A lone lysine stood out in the binding site on general odorant-binding protein 99a-like from Photinus pyralis, a positive charge on a mostly helical patch of hydrophobic and neutral polar residues. The binder was an antibody Fv. All structures and outcomes here were computed, so each shift in binding is a prediction rather than a measurement.

Target: MKNFILLSVVFCTSSAFRFIVNPLYAKSWDAMLDVHREECILESGVNRIEATTSVLTMNLPEDPQFKCFAKCVFQKWGFYDPITNSIDVDKITNSVMGVQKSVVEECFQQYINEVNQCEKVFSVVTCAISKLQSSLI

Starting Fv: VH: EVQLQQSGTVLARPGASVKMSCKASGYTDDLYEMHWVKQRPGQGLEWIGTIFMDNGITSYNQKFKGKAKLTAVTSASTAYMEVSSLTNEDSAVYYCTRDSFRDFAGFQYWGQGTSVTVSS VL: DVLMTQTPLSLPVSLGDQASISCRSSQSLYLGGLFYLLEWYLQKPGQSPKLLIYKASERFSGVPDRFSGSGSGTDFTLKISRVEAEDLGVYYCFQALGPSTFGGGTKLEIK

The two are predicted to dock like this:
């Protein structure tokens, strides 16, 4: 009796946020990632190519592993505390080139009720970059 | 090995424009900025501006806004600079150089320079 | 714009001497929590500039260890412990914080 195993190939097309920002900001942000990149790749299971190229190209994937990678680095930077579910707005604005305090506050408040911490951090990040991109017009 | 090849010497008249090129070859991708640097005879180096090859975003030294225009053809790994409304002050050697992709490790690759002479 | 002031403008030396070149910026070149965006270049007669030092103190590959960079904040120094004939030329400091700026240059020449 031979069992036929039907191998289903699932096409996994991850959508992504694509932004246009000052390349100096993107390079600065990537340099900050480098401090914790390997640790957060291991913790999140994110694709290594995503973890090494997404910020430089401003093409941020929406897969769960990348979102949790973002949360991991925010936690390691001391920007996000998962116990209190809070952010350190002053530390973020003092450390992250090109980011304004009011933008970080607005974006965090918009997602204050998000229960998934990886989704919350990723949504705050994409919200903030989106507002930065709009101000360049 | 990355190499930057610049276009040849230009003799121009006052009031004209010149467009020069810088082609990157060797192992290259689009995740770098091409920078442009001016040097008048017997004078120091001046940073003109930069263009990000991935998306064409530019940044300029305020002195050169409206004087220099940076563009790129990313599929050809070629950056261009146009210098307009030429005067004797624009007579210089113009270098292209690329940054050290992501790690802030300086300008490791330089073109040979394009000499521009503006004479009446 | 960040102003970059180099001293001296000309530095005559004998072979084997130590040479010291100063660069001062009008603003801190510290990239928040990371490093200083200060670079040193050498331009020999008839040549394109060449990178010597980046991040204030990191030697580029192939640069002899007689070259050293130091400094922090707004004050930076390039030292050559034993000047050789191939070290002649013009030295420039450069700030990479953007919009970028070169120093005025220091000509190293033999007495």
């Amino acid at each position: 009796m031979k069992n036929f195993i039907l191998l289903s190939v699932v096409f996994c097309t991850s959508s992504a946020f694509r932004f246009i920002v000052n390349p100096l900001y993107a390079k600065s942000w990537d340099a900050m990632l480098d401090v914790h990149r390997e640790e957060c790749i291991l913790e999140s299971g994110v694709n290594r190519i995503e973890a090494t190229t997404s910020v430089l190209t401003m093409n941020l994937p929406e897969d769960p592993q990348f979102k949790c990678f973002a949360k991991c680095v925010f936690q390691k930077w001391g920007f996000y505390d998962p116990i209190t579910n809070s952010i350190d707005v002053d530390k973020i604005t003092n450390s992250v080139m090109g980011v304004q305090k009011s933008v970080v506050e607005e974006c965090f408040q918009q997602y204050i009720n998000e229960v998934n911490q990886c989704e919350k951090v990723f949504s705050v990040v994409t919200c903030a970059i989106s507002k930065l991109q709009s101000s360049l017009i | 090995e990355v190499q930057l090849q610049q276009s040849g010497t230009v003799l121009a008249r006052p009031g004209a424009s010149v467009k020069m090129s810088c082609k990157a070859s060797g192992y290259t991708d689009d995740l770098y900025e091409m920078h442009w640097v001016k040097q008048r005879p017997g004078q120091g180096l001046e940073w003109i501006g930069t263009i990000f090859m991935d998306n064409g975003i530019t940044s300029y030294n305020q002195k050169f806004k409206g004087k220099a225009k940076l563009t790129a053809v990313t599929s050809a790994s070629t950056a261009y600079m146009e210098v307009s409304s030429l005067t004797n002050e624009d007579s210089a050697v113009y270098y292209c150089t690329r940054d050290s992709f992501r790690d802030f490790a300086g300008f490791q690759y330089w073109g040979q320079g394009t000499s521009v002479t503006v004479s009446s | 714009d960040v102003l970059m002031t180099q001293t001296p403008l000309s530095l005559p030396v004998s072979l084997g001497d130590q040479a010291s070149i100063s660069c001062r910026s009008s603003q801190s070149l510290y990239l928040g929590g990371l490093f200083y965006l200060l670079e040193w270049y050498l331009q020999k007669p008839g040549q394109s500039p060449k990178l010597l030092i980046y991040k204030a103190s990191e030697r580029f590959s192939g640069v002899p260890d007689r070259f050293s960079g130091s400094g922090s904040g707004t004050d930076f120094t390039l030292k050559i412990s034993r000047v050789e004939a191939e070290d002649l030329g013009v030295y420039y400091c450069f700030q990479a914080l953007g919009p970028s700026t070169f120093g005025g240059g220091t000509k190293l020449e033999i007495k």

Numbering runs sequentially along each chain, not by an antibody scheme. At the start, target Lys27 formed salt bridges with heavy Glu33 and Asp99, while heavy Phe52 and Ile57 lay against target Pro23. Each variant was built from the best design so far, called the parent.

## Variant 1

Heavy F101M far outperformed the starting design in silico and became the parent. In CDR-H3, Phe101 had rested on target Leu56, whereas methionine also reached Pro23 and Lys27, perhaps because a flexible chain fitted where a rigid ring could not. The backbones of heavy Ser100 and Asp103 gained hydrogen bonds to target Lys27. Heavy Arg102 lost its salt bridge to target Asp30 but escaped the like charge of target Arg37.

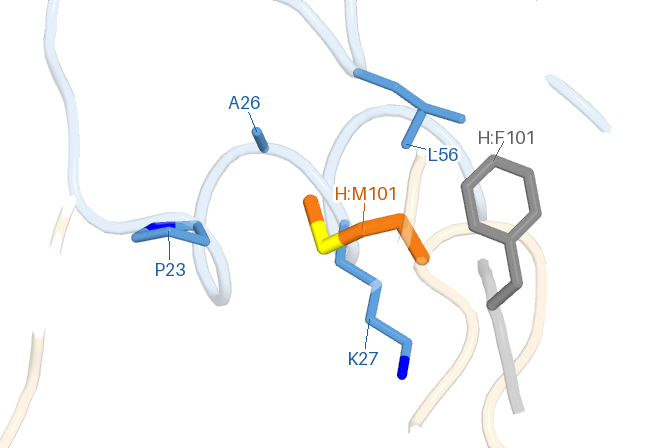
Heavy F101M, with the old side chain gray, the new one orange, and target Pro23, Ala26, Lys27 and Leu56 blue. The close-ups each come from a single predicted structure, whose polar contacts are dashed; only those that persist from model to model count as bonds in the text.

## Variant 2

Heavy F104R with light L97Q was predicted to be severely damaging. Heavy Phe104 had covered target Lys27 and Ser28; arginine instead met Ala31 and formed salt bridges with Asp30 and Asp34. The backbone hydrogen bonds to target Lys27 disappeared, and the added charge pairs apparently did not compensate. Light position 97 only grazed target Leu24 either way.

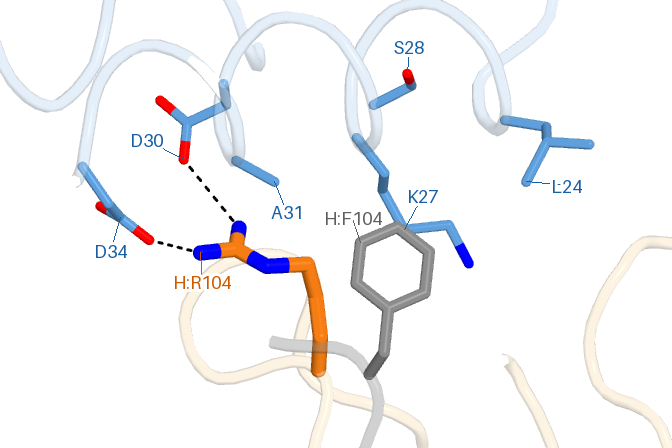
Heavy F104R beside target Lys27, Ser28, Asp30, Ala31 and Asp34.

## Variant 3

Heavy E33Y/F52I/M101Q badly underperformed the parent in silico. All the replaced residues had bordered target Pro23, with heavy Met101 also reaching target Lys27 and Leu56. No reliable pose emerged, so contacts could not explain the loss.

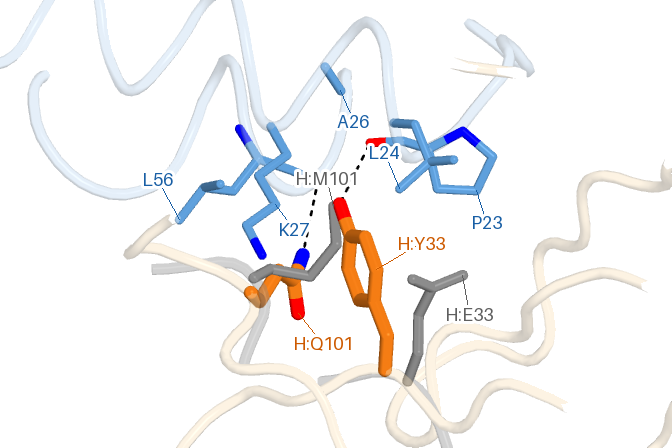
Heavy M101Q/E33Y near target Pro23, Lys27 and Leu56.

## Variant 4

For heavy I57N/D103A, the predicted damage was large. Asn57 in CDR-H2 kept isoleucine's contacts with target Ile20 and Pro23 and added a hydrogen bond to the Val21 backbone. Heavy Ala103 retained the backbone bond to target Lys27. These contacts left the result unexplained, though burying an amide or removing the aspartate may have been costly.

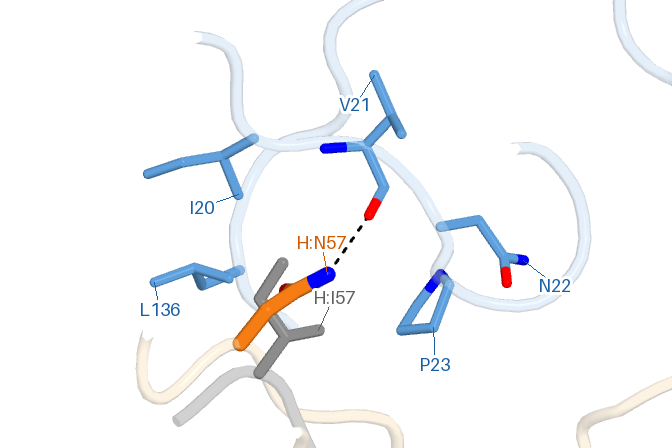
Heavy I57N against target Ile20, Val21 and Pro23.

## Variant 5

Heavy D54E/F104V underperformed by a wide margin in silico. Glu54 loosened the aspartate's contact with target Thr57, and Val104 only brushed target Lys27, suggesting that valine was too short to replace the ring. Heavy Arg102 also left target Leu56, although light Leu34 gained contact with target Met32.

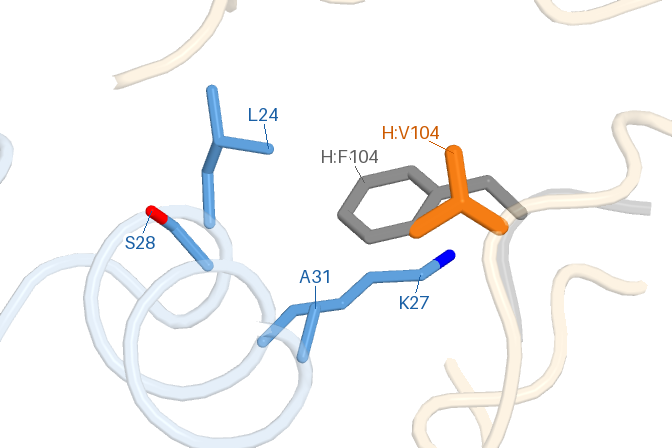
Heavy F104V beside target Leu24, Lys27, Ser28 and Ala31.

## Variant 6

Heavy D54N/R102Q/D103E was predicted to be damaging. Positions 54 and 103 kept their contacts. Arg102, however, had hydrogen-bonded to the target Thr52 backbone and lain along Leu56, which the shorter glutamine scarcely reached. Heavy Leu31 lost that leucine too, so poorer coverage there was a plausible cause.

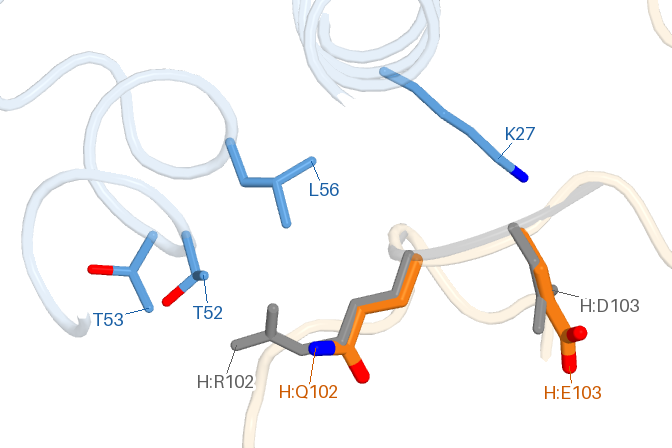
Heavy R102Q/D103E near target Lys27, Thr52 and Leu56.

## Variant 7

With heavy D54R/S100Y/R102L, the Fv greatly underperformed in silico. The parent residues had engaged target Thr57, Lys27, Thr52 and Leu56. The variant could not be placed with confidence, leaving the effects of altered charge and added bulk unresolved.

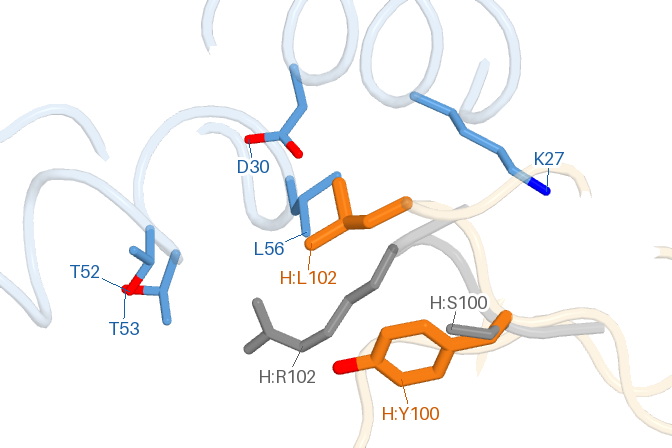
Heavy R102L/S100Y laid onto the parent's pose, near target Lys27, Thr52 and Leu56.

## Variant 8

Heavy I57L was predicted to be tolerated, with essentially no change, and the parent was kept. Leucine sat on target Ile20 and Pro23 as isoleucine had, consistent with a hydrophobic patch indifferent to where the side chain branched.

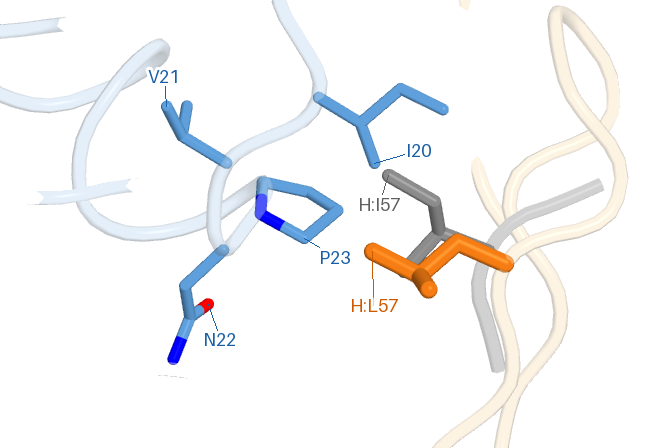
Heavy I57L against target Ile20, Val21, Asn22 and Pro23.

## Variant 9

Heavy I57V with light G32M/G33T outperformed the parent in silico and replaced it. In CDR-L1, Gly32 had hardly reached target Ser95, but methionine spread across Asn94, Ser95 and Met97. Light Thr33 newly skimmed the same stretch, while heavy Val57 kept target Pro23 and gave up Ile20. The methionine's added packing seemed the likeliest benefit, though it was not tested alone.

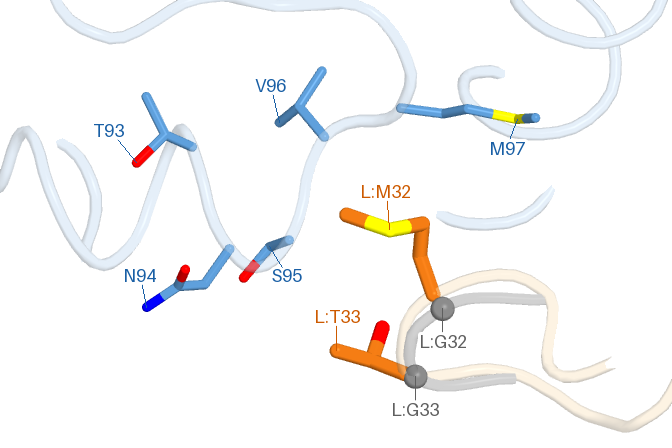
Light G32M/G33T along target Asn94, Ser95 and Met97.

## Variant 10

Heavy L31V with light L31M/L37R was predicted to be highly damaging. Heavy Leu31 had contacted target Leu56, light Leu31 had met target Ser28 and Met97, and light Leu37 had grazed target Leu24. A charge near that hydrophobic residue may have been unfavorable, but there was no dependable pose to check.

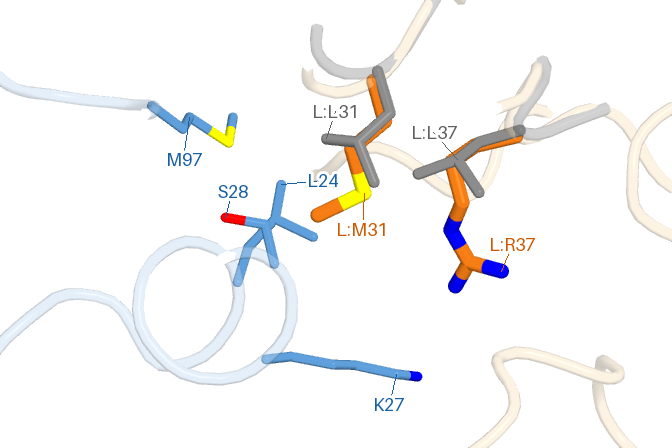
Light L31M/L37R laid onto the parent's pose, near target Leu24, Ser28 and Met97.

## Variant 11

Combining heavy E33R/S100I with light L34V gave a variant that underperformed sharply in silico. The changes reversed a charge beside target Pro23, enlarged a residue whose backbone bonded to target Lys27, and shortened one bordering target Ser28 and Ala31. The resulting pose was too uncertain to interpret.

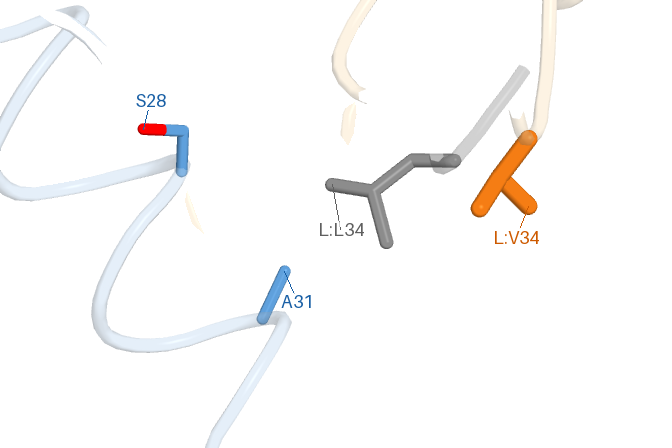
Light L34V laid onto the parent's pose, beside target Ser28 and Ala31.

## Variant 12

Heavy D99G/S100K/F107M was strongly damaging in the prediction. Target Lys27 lost its salt bridge to heavy Asp99 and its backbone bonds from heavy positions 100 and 103, and now had another lysine nearby. New salt bridges, from heavy Glu33 to target Lys27 and heavy Arg102 to target Asp30, seemed poor substitutes. Heavy position 107 made no lasting contact in either design.

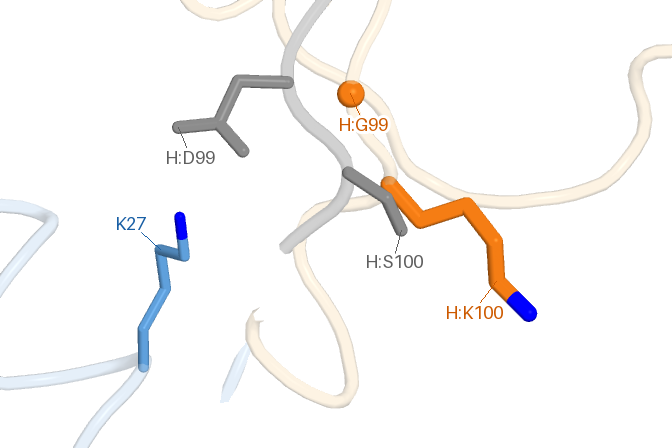
Heavy S100K/D99G around target Lys27.

## Variant 13

Heavy E33R/F52P with light L97N underperformed the parent severely in silico. Heavy Phe52 had leaned on target Pro23, while the other positions made only marginal contact. No trustworthy pose was obtained, so ring loss, backbone strain from proline and charge reversal all remained possible causes.

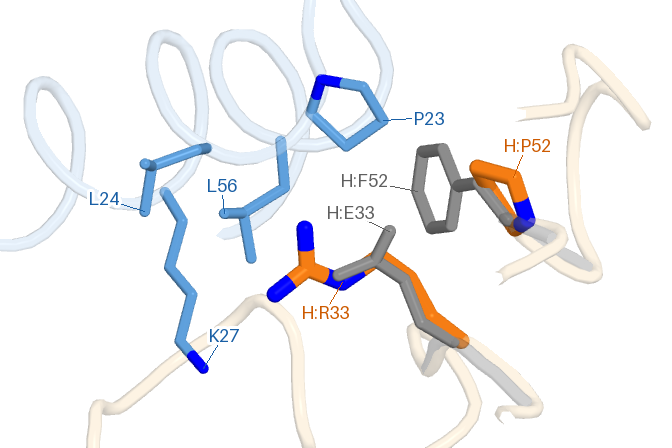
Heavy F52P/E33R laid onto the parent's pose, near target Pro23 and Lys27.

## Variant 14

Heavy E33I/S100Y underperformed in silico. Ile33 met target Pro23 more closely than glutamate had, and Tyr100 preserved the backbone bond to target Lys27. However, heavy Val57 and Met101 came off target Pro23, and heavy Leu31 off target Leu56. Those losses may have outweighed gains such as a hydrogen bond from heavy Ser59 to target Asn22.

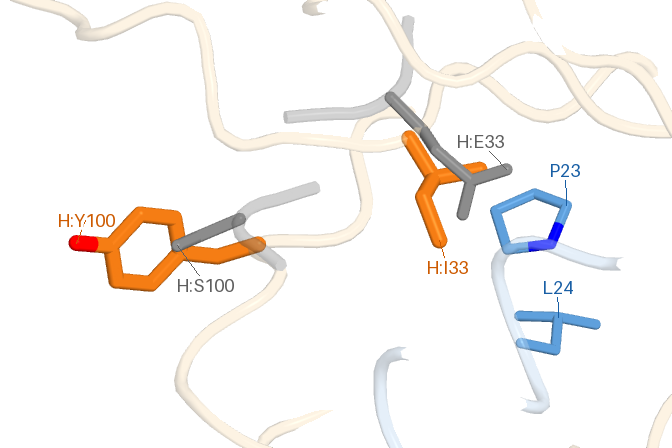
Heavy E33I/S100Y near target Pro23 and Leu24.

## Variant 15

Light A96G/G98D was predicted to be advantageous and was carried forward. In CDR-L3, Asp98 hydrogen-bonded to target Asn22, where glycine had made no stable contact; a carboxylate is a good acceptor for an amide. Light position 96 still only brushed target Leu24, but heavy Phe104 now settled on that leucine, and light Thr33 on target Ser95. Either change could have contributed.

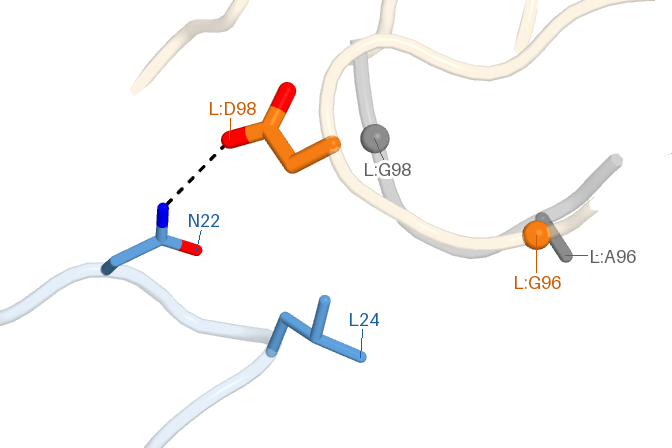
Light G98D/A96G beside target Asn22 and Leu24.

## Variant 16

Heavy F52M/F104Q with light M32L was predicted to be very damaging. The pose shifted. Heavy Met52 still met target Pro23, but heavy Gln104 kept only target Ala31, losing Leu24, Lys27 and Ser28. Light Leu32 left the target's Asn94 to Met97 stretch for target Met32. The backbone bonds to target Lys27 also vanished, and new packing elsewhere apparently fell short of replacing these contacts.

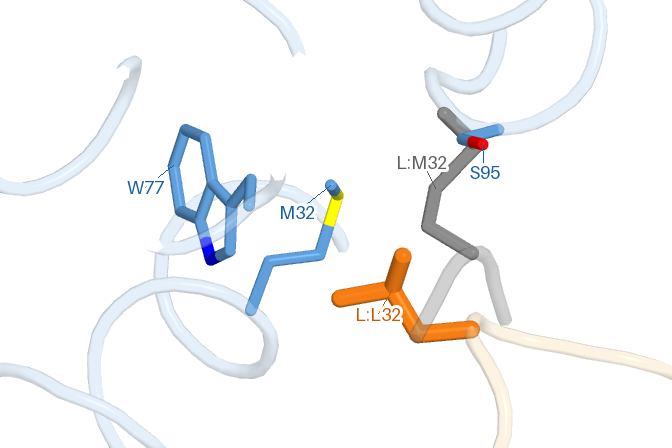
Light M32L with the parent laid onto the new pose, near target Met32, Trp77 and Ser95.

## The resulting design

Variant 15 was the best overall and far outperformed the start in silico, with a confidently modelled interface. It carried heavy I57V/F101M and light G32M/G33T/A96G/G98D.

Final Fv: VH: EVQLQQSGTVLARPGASVKMSCKASGYTDDLYEMHWVKQRPGQGLEWIGTIFMDNGVTSYNQKFKGKAKLTAVTSASTAYMEVSSLTNEDSAVYYCTRDSMRDFAGFQYWGQGTSVTVSS VL: DVLMTQTPLSLPVSLGDQASISCRSSQSLYLMTLFYLLEWYLQKPGQSPKLLIYKASERFSGVPDRFSGSGSGTDFTLKISRVEAEDLGVYYCFQGLDPSTFGGGTKLEIK

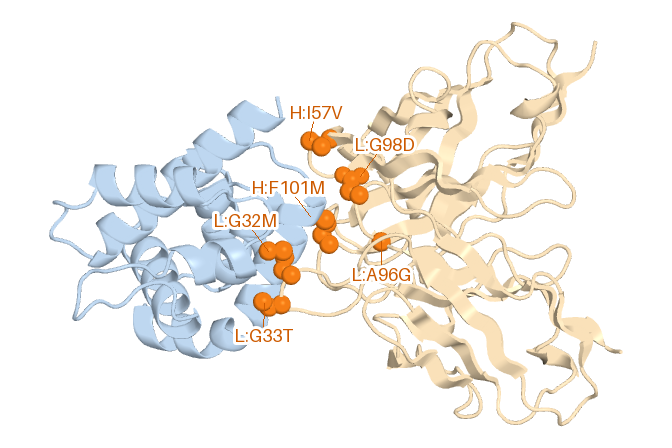
The final complex, with the target pale blue, the binder pale orange and side chains that differ from the start as orange spheres.

The predictions favored surrounding target Lys27 with CDR-H3: an acid at heavy 99, backbone hydrogen bonds from 100 and 103, phenylalanine at 104 and flexible methionine at 101, the only gain traced to a single change. Around that core, they favored heavy Phe52 and an aliphatic residue at heavy 57 on target Pro23, with heavy Leu31 and Arg102 on target Leu56. On the light chain, they favored Leu31 and a long hydrophobic side chain at 32 near target Met97, plus a hydrogen-bond acceptor at 98 for target Asn22.

The warnings came from combined changes and were therefore less certain. They argued against small or polar replacements at heavy 104, added positive charge at heavy 33 or 100, and trading established packing for extra salt bridges.